Target, a bacterial MmcQ-like protein: MDRAGVGKVCLALPGVTLDHPFGEDHDTYKVGGKMFAMVGGHGGVSFKVSDIAYEVLTDTGRAAPAPYMARAKWVHLSDPADWPDDELAEHLATAHGLVAGKLTRKARAELGLS

Starting nanobody, numbered sequentially along the chain: QVQLQESGGGLVQPGGSLRLSCAASGSIFSDSLMGWYRQAPGKQREPVAISDRYRSPKYAEPVKGRFTISRDNAQNKVYLQMNSLKPEDTAVYYCWLFDLDETEDSWGQGTQVTVSS

Here is the predicted structure of the unmutated complex.
């Protein structure tokens, strides 16, 4: 999928907002004010992963450690079209769930999350 | 929530120096990145310098060798020493903090830096 496809998948997830803290060329997707995915000006995508997925994806070279955010277990794809659309969509949904899980129970309920 | 307050901007001649300061208030016990972004008129906001507690700072190419970021964790402050300033450095400079544990960003209100002869 391309930049617009990533946005479509992210915005279909519950409680998601789009923000541009890094400029108009950079799409930042948030849930409850927390970032879970970002698309850069050249179409690369970064997203939150689990500790295990981080190790697997970076050790296999399927994804790179995200610049500045590797310690927070974010990975980076230079071209999201290199991944099957369903696989990337599943990872974006997982990123959303990991970050939403850090919200309080009240915040999740207010956003319509479980 | 972290609140950020910049100071130290102003008007300076080419070749001059300025030191920007940013004070963070709120809880800084979490692991965080701190840094500086800038936005020139009609341009997109861009990173200038990013400091991490555990790693060497990173700089945008146009500022390497001229700007130095430093961080005072005891006082919850970050600084940007800007030397050999050029007209193309004219921008609003924003303090930035990213909480790695909460995956949340925080931004200051910005301070104007103008480099003009």
């Amino acid at each position: 999928m391309d930049r617009a496809g990533v946005g479509k998948v992210c915005l279909a997830l519950p409680g998601v907002t789009l923000d541009h803290p890094f400029g108009e060329d950079h799409d930042t997707y948030k849930v409850g004010g927390k970032m879970f995915a970002m698309v850069g000006g050249h179409g690369g995508v970064s997203f939150k992963v689990s500790d295990i997925a981080y190790e697997v994806l970076t050790d296999t070279g399927r994804a790179a450690p995200a610049p500045y955010m590797a310690r927070a277990k974010w990975v980076h794809l230079s071209d999201p079209a290199d991944w099957p659309d369903d696989e990337l969509a599943e990872h974006l949904a997982t990123a959303h769930g990991l970050v939403a899980g850090k919200l309080t129970r009240k915040a999740r309920a207010e956003l319509g999350l479980s | 929530q972290v609140q950020l307050q910049e100071s130290g901007g102003g008007l300076v001649q080419p070749g001059g120096s300025l030191r920007l300061s940013c004070a963070a208030s709120g809880s800084i016990f979490s692991d965080s990145l701190m840094g500086w972004y800038r936005q020139a008129p009609g341009k997109q906001r861009e990173p200038v310098a990013i400091s991490d507690r555990y790693r060497s700072p990173k700089y945008a190419e146009p500022v390497k060798g001229r700007f130095t970021i430093s961080r005072d964790n005891a006082q919850n402050k970050v600084y940007l020493q800007m030397n050999s300033l050029k007209p193309e450095d004219t921008a609003v400079y924003y303090c930035w903090l990213f909480d790695l544990d909460e995956t949340e960003d925080s931004w200051g209100q910005g301070t104007q830096v103008t480099v003009s002869s």

All structures and binding outcomes here are computed predictions, not experimental measurements.

## Variant 1: position 52

With D52→N, predicted binding weakens relative to the parent sequence, the best design so far. In the binder's CDR2, D52 forms a salt bridge with target R71. Asparagine has a similar shape but no charge, which probably explains the loss, though the variant has no reliable pose to inspect.

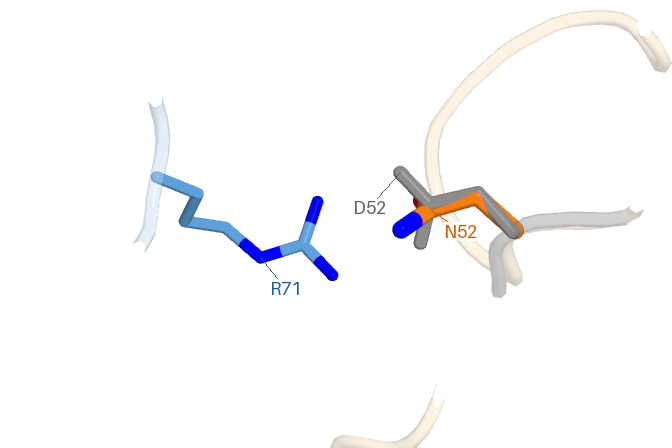
D52→N laid onto the parent's pose near target R71, with the old side chain gray, the new one orange and target residues blue. These views use one predicted model apiece and draw its polar contacts as dashes; the text follows the consensus of the predictions, so the two can differ.

## Variant 2: positions 52, 100 and 101

The binder is altered by D52→Y/L100→Y/D101→S, and its predicted grip loosens sharply. Besides removing the acid facing target R71, this enlarges CDR3's L100, which rests on target M69 and A72, and replaces D101, which has a backbone hydrogen bond with target K102. The placement becomes uncertain, and no single substitution can be blamed.

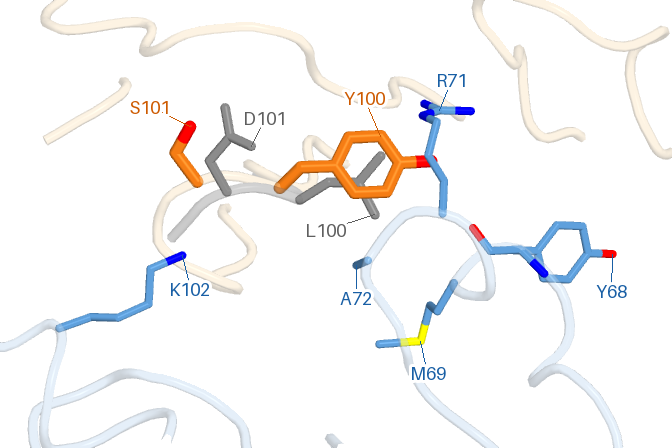
L100→Y/D101→S laid onto the parent's pose near target M69, A72 and K102.

## Variant 3: position 55

With R55→H, predicted binding stays about where it is. This CDR2 arginine only grazes target Y68 and R71, and histidine just brushes R71, so little seems to be at stake. The parent sequence stays.

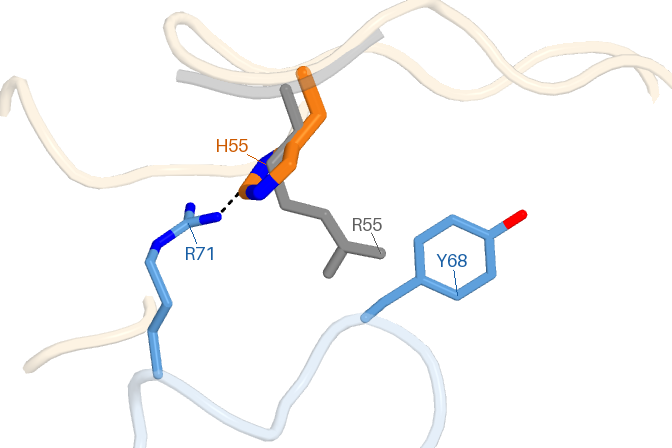
R55→H beside target Y68 and R71.

## Variant 4: position 98

F98→K is a large predicted regression from the parent sequence. The CDR3 phenylalanine lies against target M35 and M69, and with lysine no convincing complex emerges. Burying a charge against methionines is probably costly.

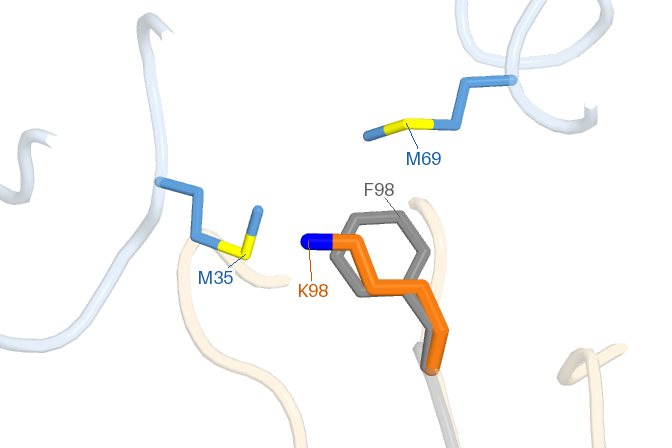
F98→K laid onto the parent's pose near target M35 and M69.

## Variant 5: positions 33, 98 and 100

For L33→D/F98→V/L100→I, the prediction is much weaker binding. CDR1's L33 normally leans on target Y68, while F98 and L100 cover the patch around target M69. Adding a charge and reshaping that cover leaves no dependable pose, but the effects cannot be separated.

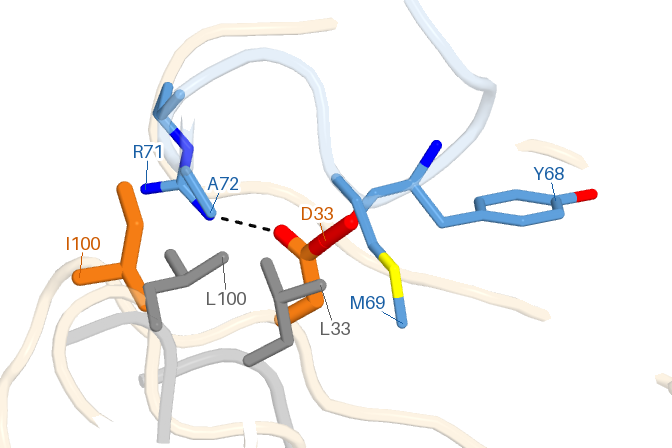
L100→I/L33→D with target Y68, M69, R71 and A72.

## Variant 6: positions 31, 55, 104 and 105

The substitutions D31→L/R55→M/E104→L/D105→E greatly loosen the modelled grip. In the parent, CDR1's D31 pairs with target R71, and CDR3's E104 and D105 pair with target K34 and K30. Leucine cannot form salt bridges, a plausible contributor, although the unresolved pose leaves the cause open.

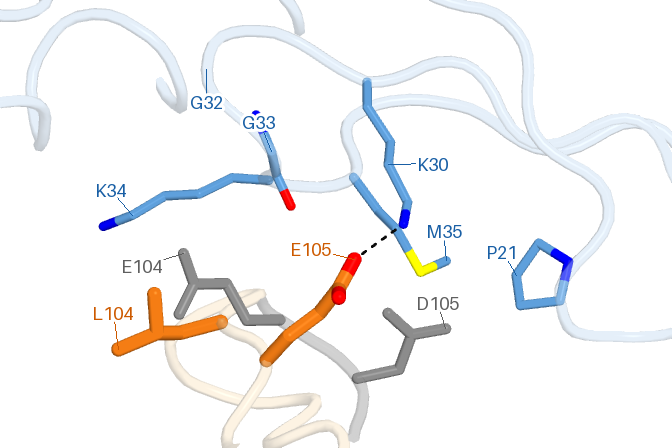
D105→E/E104→L with target P21, K30, K34 and M35.

## Variant 7: position 101

Predicted binding goes down with D101→W. The parent's hydrogen bond to target K102 involves backbone, so it does not readily explain this side-chain preference. The new pose is uncertain; tryptophan may be too bulky, or an acid may be useful near the lysine.

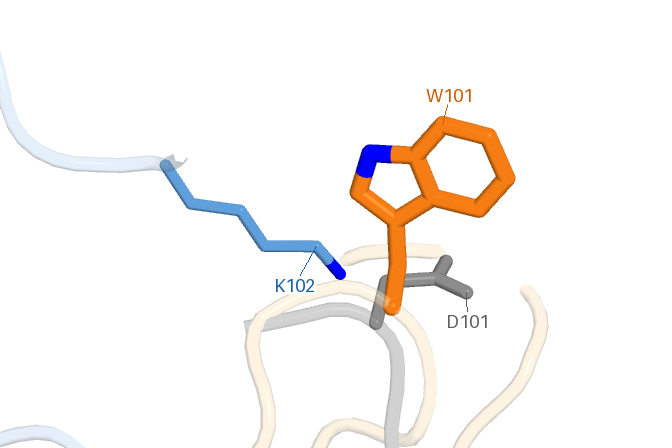
D101→W beside target K102.

## Variant 8: position 31

Against the parent sequence, D31→Y marks a steep predicted decline. Tyrosine gives up the salt bridge with target R71 and introduces a large ring. With no trustworthy pose, lost charge and added bulk both remain possible causes.

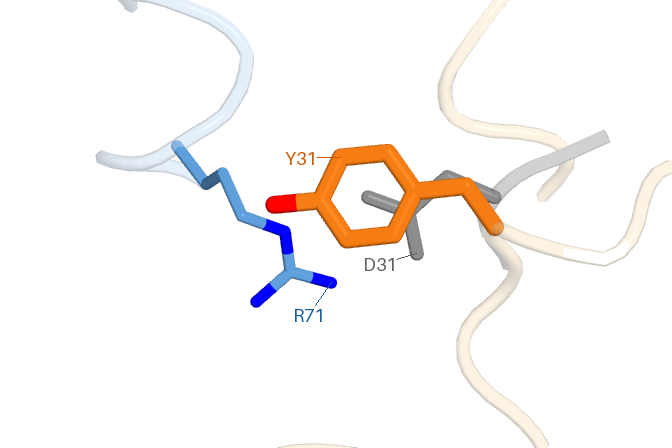
D31→Y laid onto the parent's pose near target R71.

## Variant 9: position 103

With T103→L, predicted binding improves on the parent sequence. This CDR3 threonine makes a backbone-to-backbone hydrogen bond with target M35, and its side chain also bonds to the M35 backbone. Leucine keeps the main-chain pairing and trades the side-chain bond for packing against target K102. Nonpolar contact, presumably with the lysine's hydrocarbon stem, appears to be worth more than the hydroxyl. This variant becomes the parent.

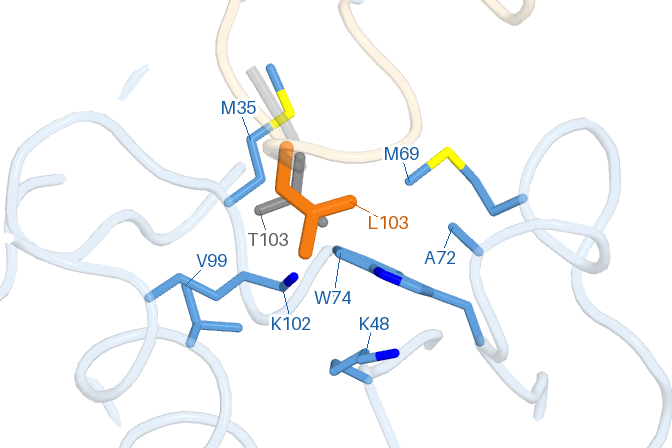
T103→L among target residues including M35, W74 and K102.

## Variant 10: positions 52, 55, 56 and 58

CDR2 is altered by D52→N/R55→G/S56→D/K58→I, and the predicted grip loosens. Around target Y68, N52 keeps its contact, D56 gains a backbone hydrogen bond and I58 packs closer, while G55 loses touch. At target R71, the D52 salt bridge and the packing of binder Y54 disappear, although binder D101 picks up a salt bridge there. The gains apparently fail to cover the losses.

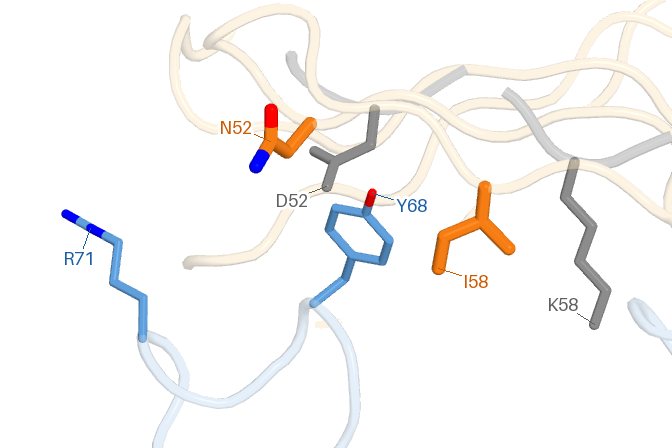
D52→N/K58→I beside target Y68 and R71.

## Variant 11: positions 31, 54, 56 and 105

Predicted binding falls a long way with D31→E/Y54→N/S56→L/D105→K, leaving no credible pose. Both D31 and Y54 lie against target R71 in the parent, while S56 is peripheral. Binder D105 sits near target D19 but bridges to target K30, so a lysine could repel its former partner. That is only one candidate cause.

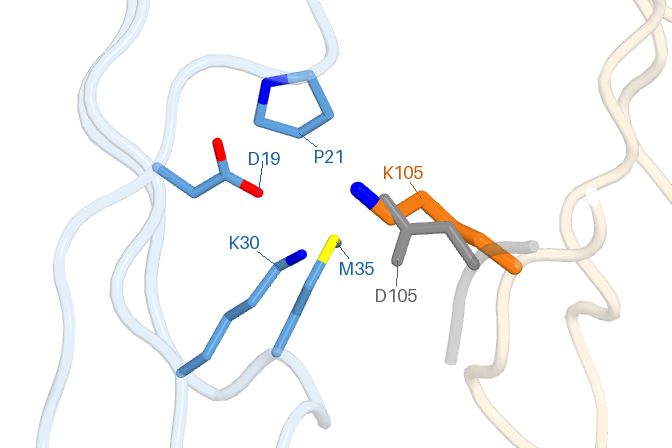
D105→K with target D19, P21, K30 and M35.

## Variant 12: positions 33, 52, 54 and 98

L33→Q/D52→N/Y54→W/F98→N is a major predicted step back from the parent sequence. Polar amides replace the hydrophobic groups facing target Y68, M35 and M69, while target R71 loses an acidic partner and faces a larger ring. The complex is no longer well defined, and several of these changes could contribute.

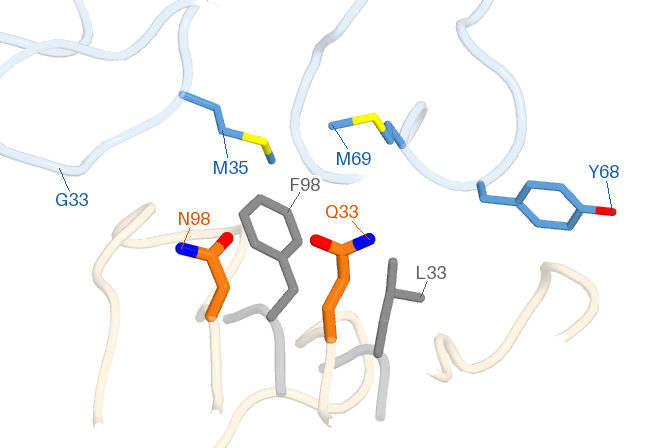
F98→N/L33→Q with target M35, Y68 and M69.

## Variant 13: positions 52, 56, 102 and 103

For D52→S/S56→P/E102→D/L103→I, computed binding is far weaker. Serine removes an acid from target R71, and proline constrains CDR2. Shortening binder E102 may strain its salt bridge to target K34, and isoleucine branches right beside the backbone that pairs with target M35. Without a settled pose, these remain guesses.

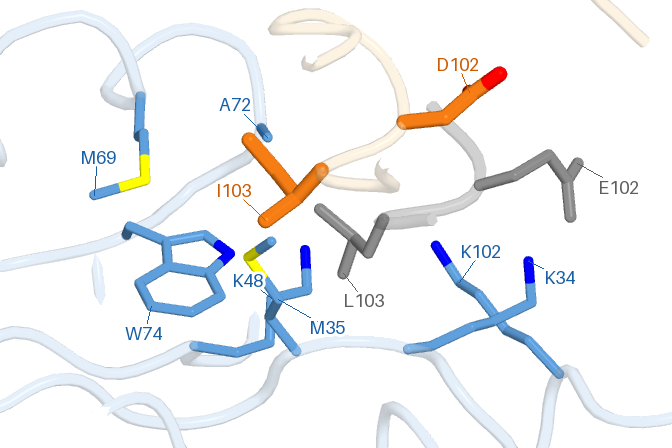
L103→I/E102→D with target K34, M35, W74 and K102.

## Variant 14: position 58

The binder receives K58→I, and its predicted grip is essentially unchanged. Isoleucine packs against target Y68, which lysine hardly reaches in this parent. An added contact need not bring a gain, and the parent sequence keeps K58.

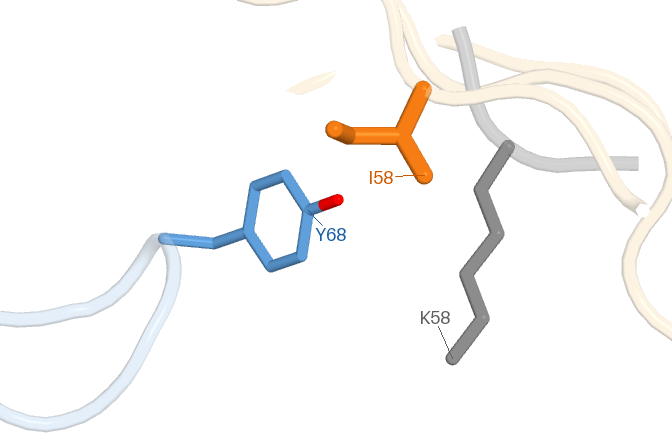
K58→I beside target Y68.

## Variant 15: position 52

With D52→K, predicted binding drops steeply. The aspartate touches target Y68 and pairs with target R71, whereas lysine yields no reliable placement. Repulsion from R71 would explain why reversing the charge costs more here than neutralizing it did in the starting design.

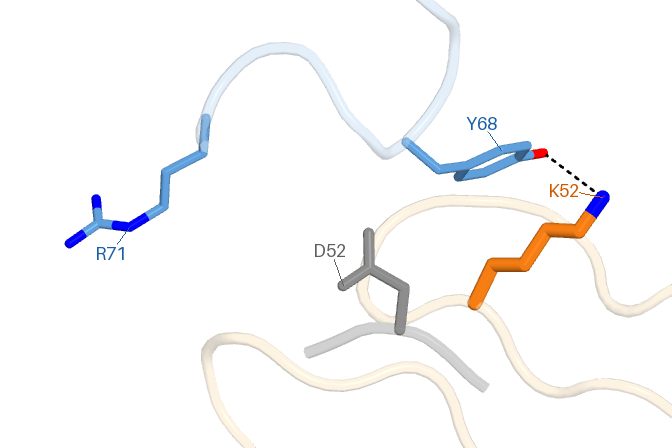
D52→K beside target Y68 and R71.

## Variant 16: positions 31, 32, 55 and 98

D31→T/S32→N/R55→G/F98→V is a predicted improvement on the parent sequence. Binder T31 still touches target R71 but forms no salt bridge, and the D52 bridge goes too. G55 lets go of target Y68, and position 32 has no steady contact before or after.

Binder V98 now meets target F22 instead of M35 and M69. Binder W96 gains a hydrogen bond to the backbone of target P21, L103 reaches target W74, and D105 shifts from target M35 to P21. The interface seems to resettle, with new contacts offsetting the lost charge pairs. No substitution earns the credit alone, and valine's presence in variant 5 shows that context matters. All four carry forward.

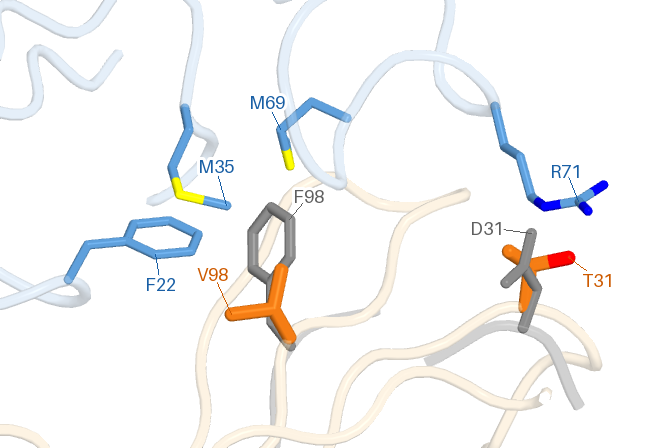
F98→V/D31→T with target F22, M35, M69 and R71.

## Variant 17: position 98

With V98→L, predicted binding is greatly weakened. Leucine leaves target F22 for M35 and M69, much as phenylalanine sat. Binder Y37 slips from target F22 to P21, I50 loses target Y68, and W96 loses its hydrogen bond to P21. Binder D105 regains target M35, evidently too little to compensate. The larger side chain seems to disrupt the fit that valine allows in this parent.

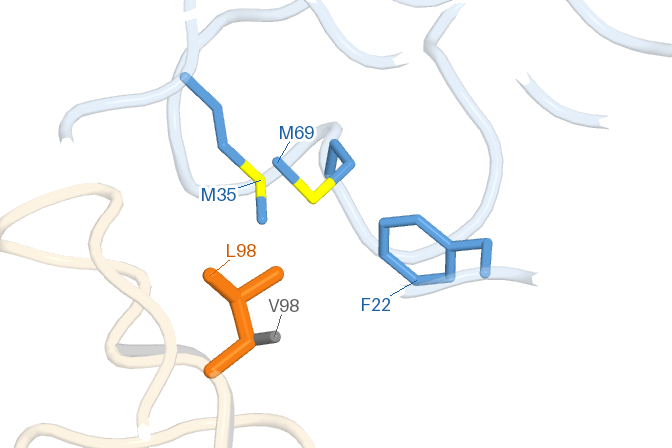
V98→L with target F22, M35 and M69.

## Variant 18: positions 53, 104 and 105

The binder is altered by R53→E/E104→R/D105→E, and its predicted grip tightens. In CDR2, R53 has no steady contact, whereas E53 lies against target R71 and restores a salt bridge to it. Binder R104 gives up the salt bridge with target K34 and puts a like charge nearby, but hydrogen-bonds to the backbone of target G32 and packs along G33 and K34. Binder E105 keeps aspartate's contacts with target P21 and K30, still close to the acidic D19.

The new pairing with R71 is an attractive explanation, but is not tested alone. All three substitutions enter the parent sequence.

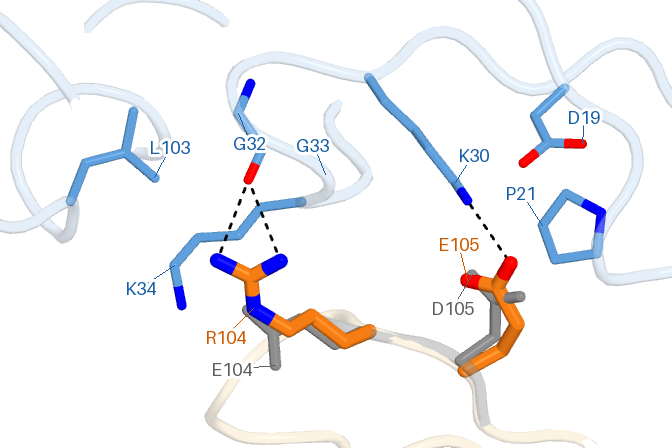
E104→R/D105→E with target residues including P21, K30, G32 and K34.

## Variant 19: position 103

Predicted binding goes sharply down with L103→K, and the pose becomes uncertain. The leucine pairs its backbone with target M35 and rests on target W74. Lysine probably brings a poorly accommodated charge into this nonpolar site, consistent with leucine's earlier advantage over threonine.

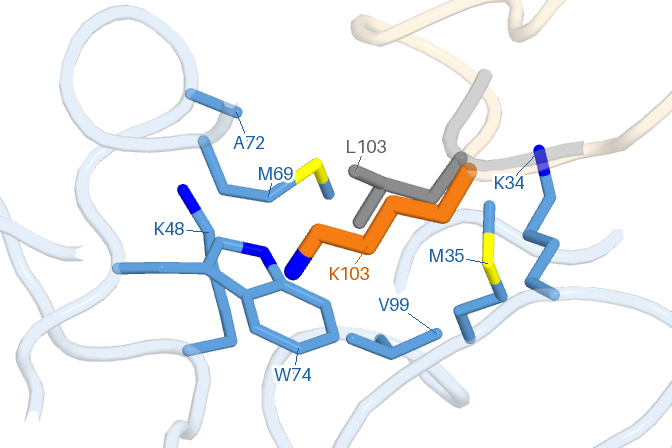
L103→K laid onto the parent's pose near target M35, M69 and W74.

## The resulting design

The best design overall is variant 18, which has a confidently modelled interface and is predicted to bind far better than the start. It carries D31→T/S32→N/R53→E/R55→G/F98→V/T103→L/E104→R/D105→E.

Its sequence is: QVQLQESGGGLVQPGGSLRLSCAASGSIFSTNLMGWYRQAPGKQREPVAISDEYGSPKYAEPVKGRFTISRDNAQNKVYLQMNSLKPEDTAVYYCWLVDLDELRESWGQGTQVTVSS

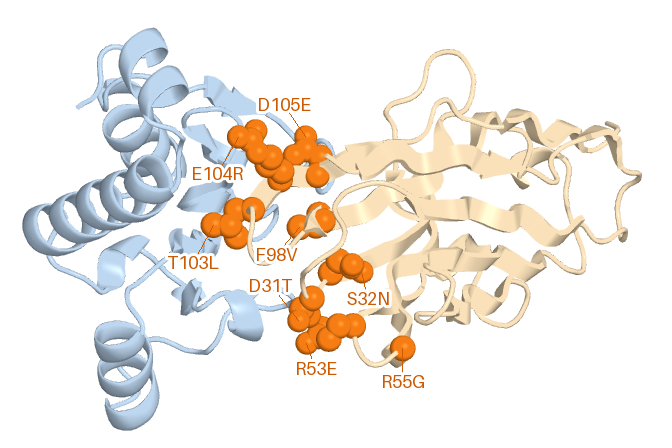
The final complex, with the target pale blue, the binder pale orange and side chains that differ from the start as orange spheres.

## What this target wants

The predictions favor a nonpolar core built around CDR3. Binder V98 fits against target F22 and M35, L100 covers target M69 and A72, and L103 rests on target W74 while pairing its backbone with M35. Aromatic binder residues Y37, W96 and W107 hold the target's P21–F22 loop, and L33, I50 and K58 meet target Y68.

Around that core, they favor acids facing the target's basic residues: binder E53 at R71, supported by Y54, E102 at K34 and E105 at K30. Binder D52 is worth keeping, since every variant replacing it fares worse, though its salt bridge does not persist. Individual charge pairs can be traded, as the designs with T31 and R104 show, and positions 55 and 58 tolerate some change.

The predictions argue against lysine at binder positions 52, 98 and 103, and against tyrosine at 31 or tryptophan at 101. Size matters as well as hydrophobicity: once the interface has settled around V98, even leucine there carries a large predicted cost.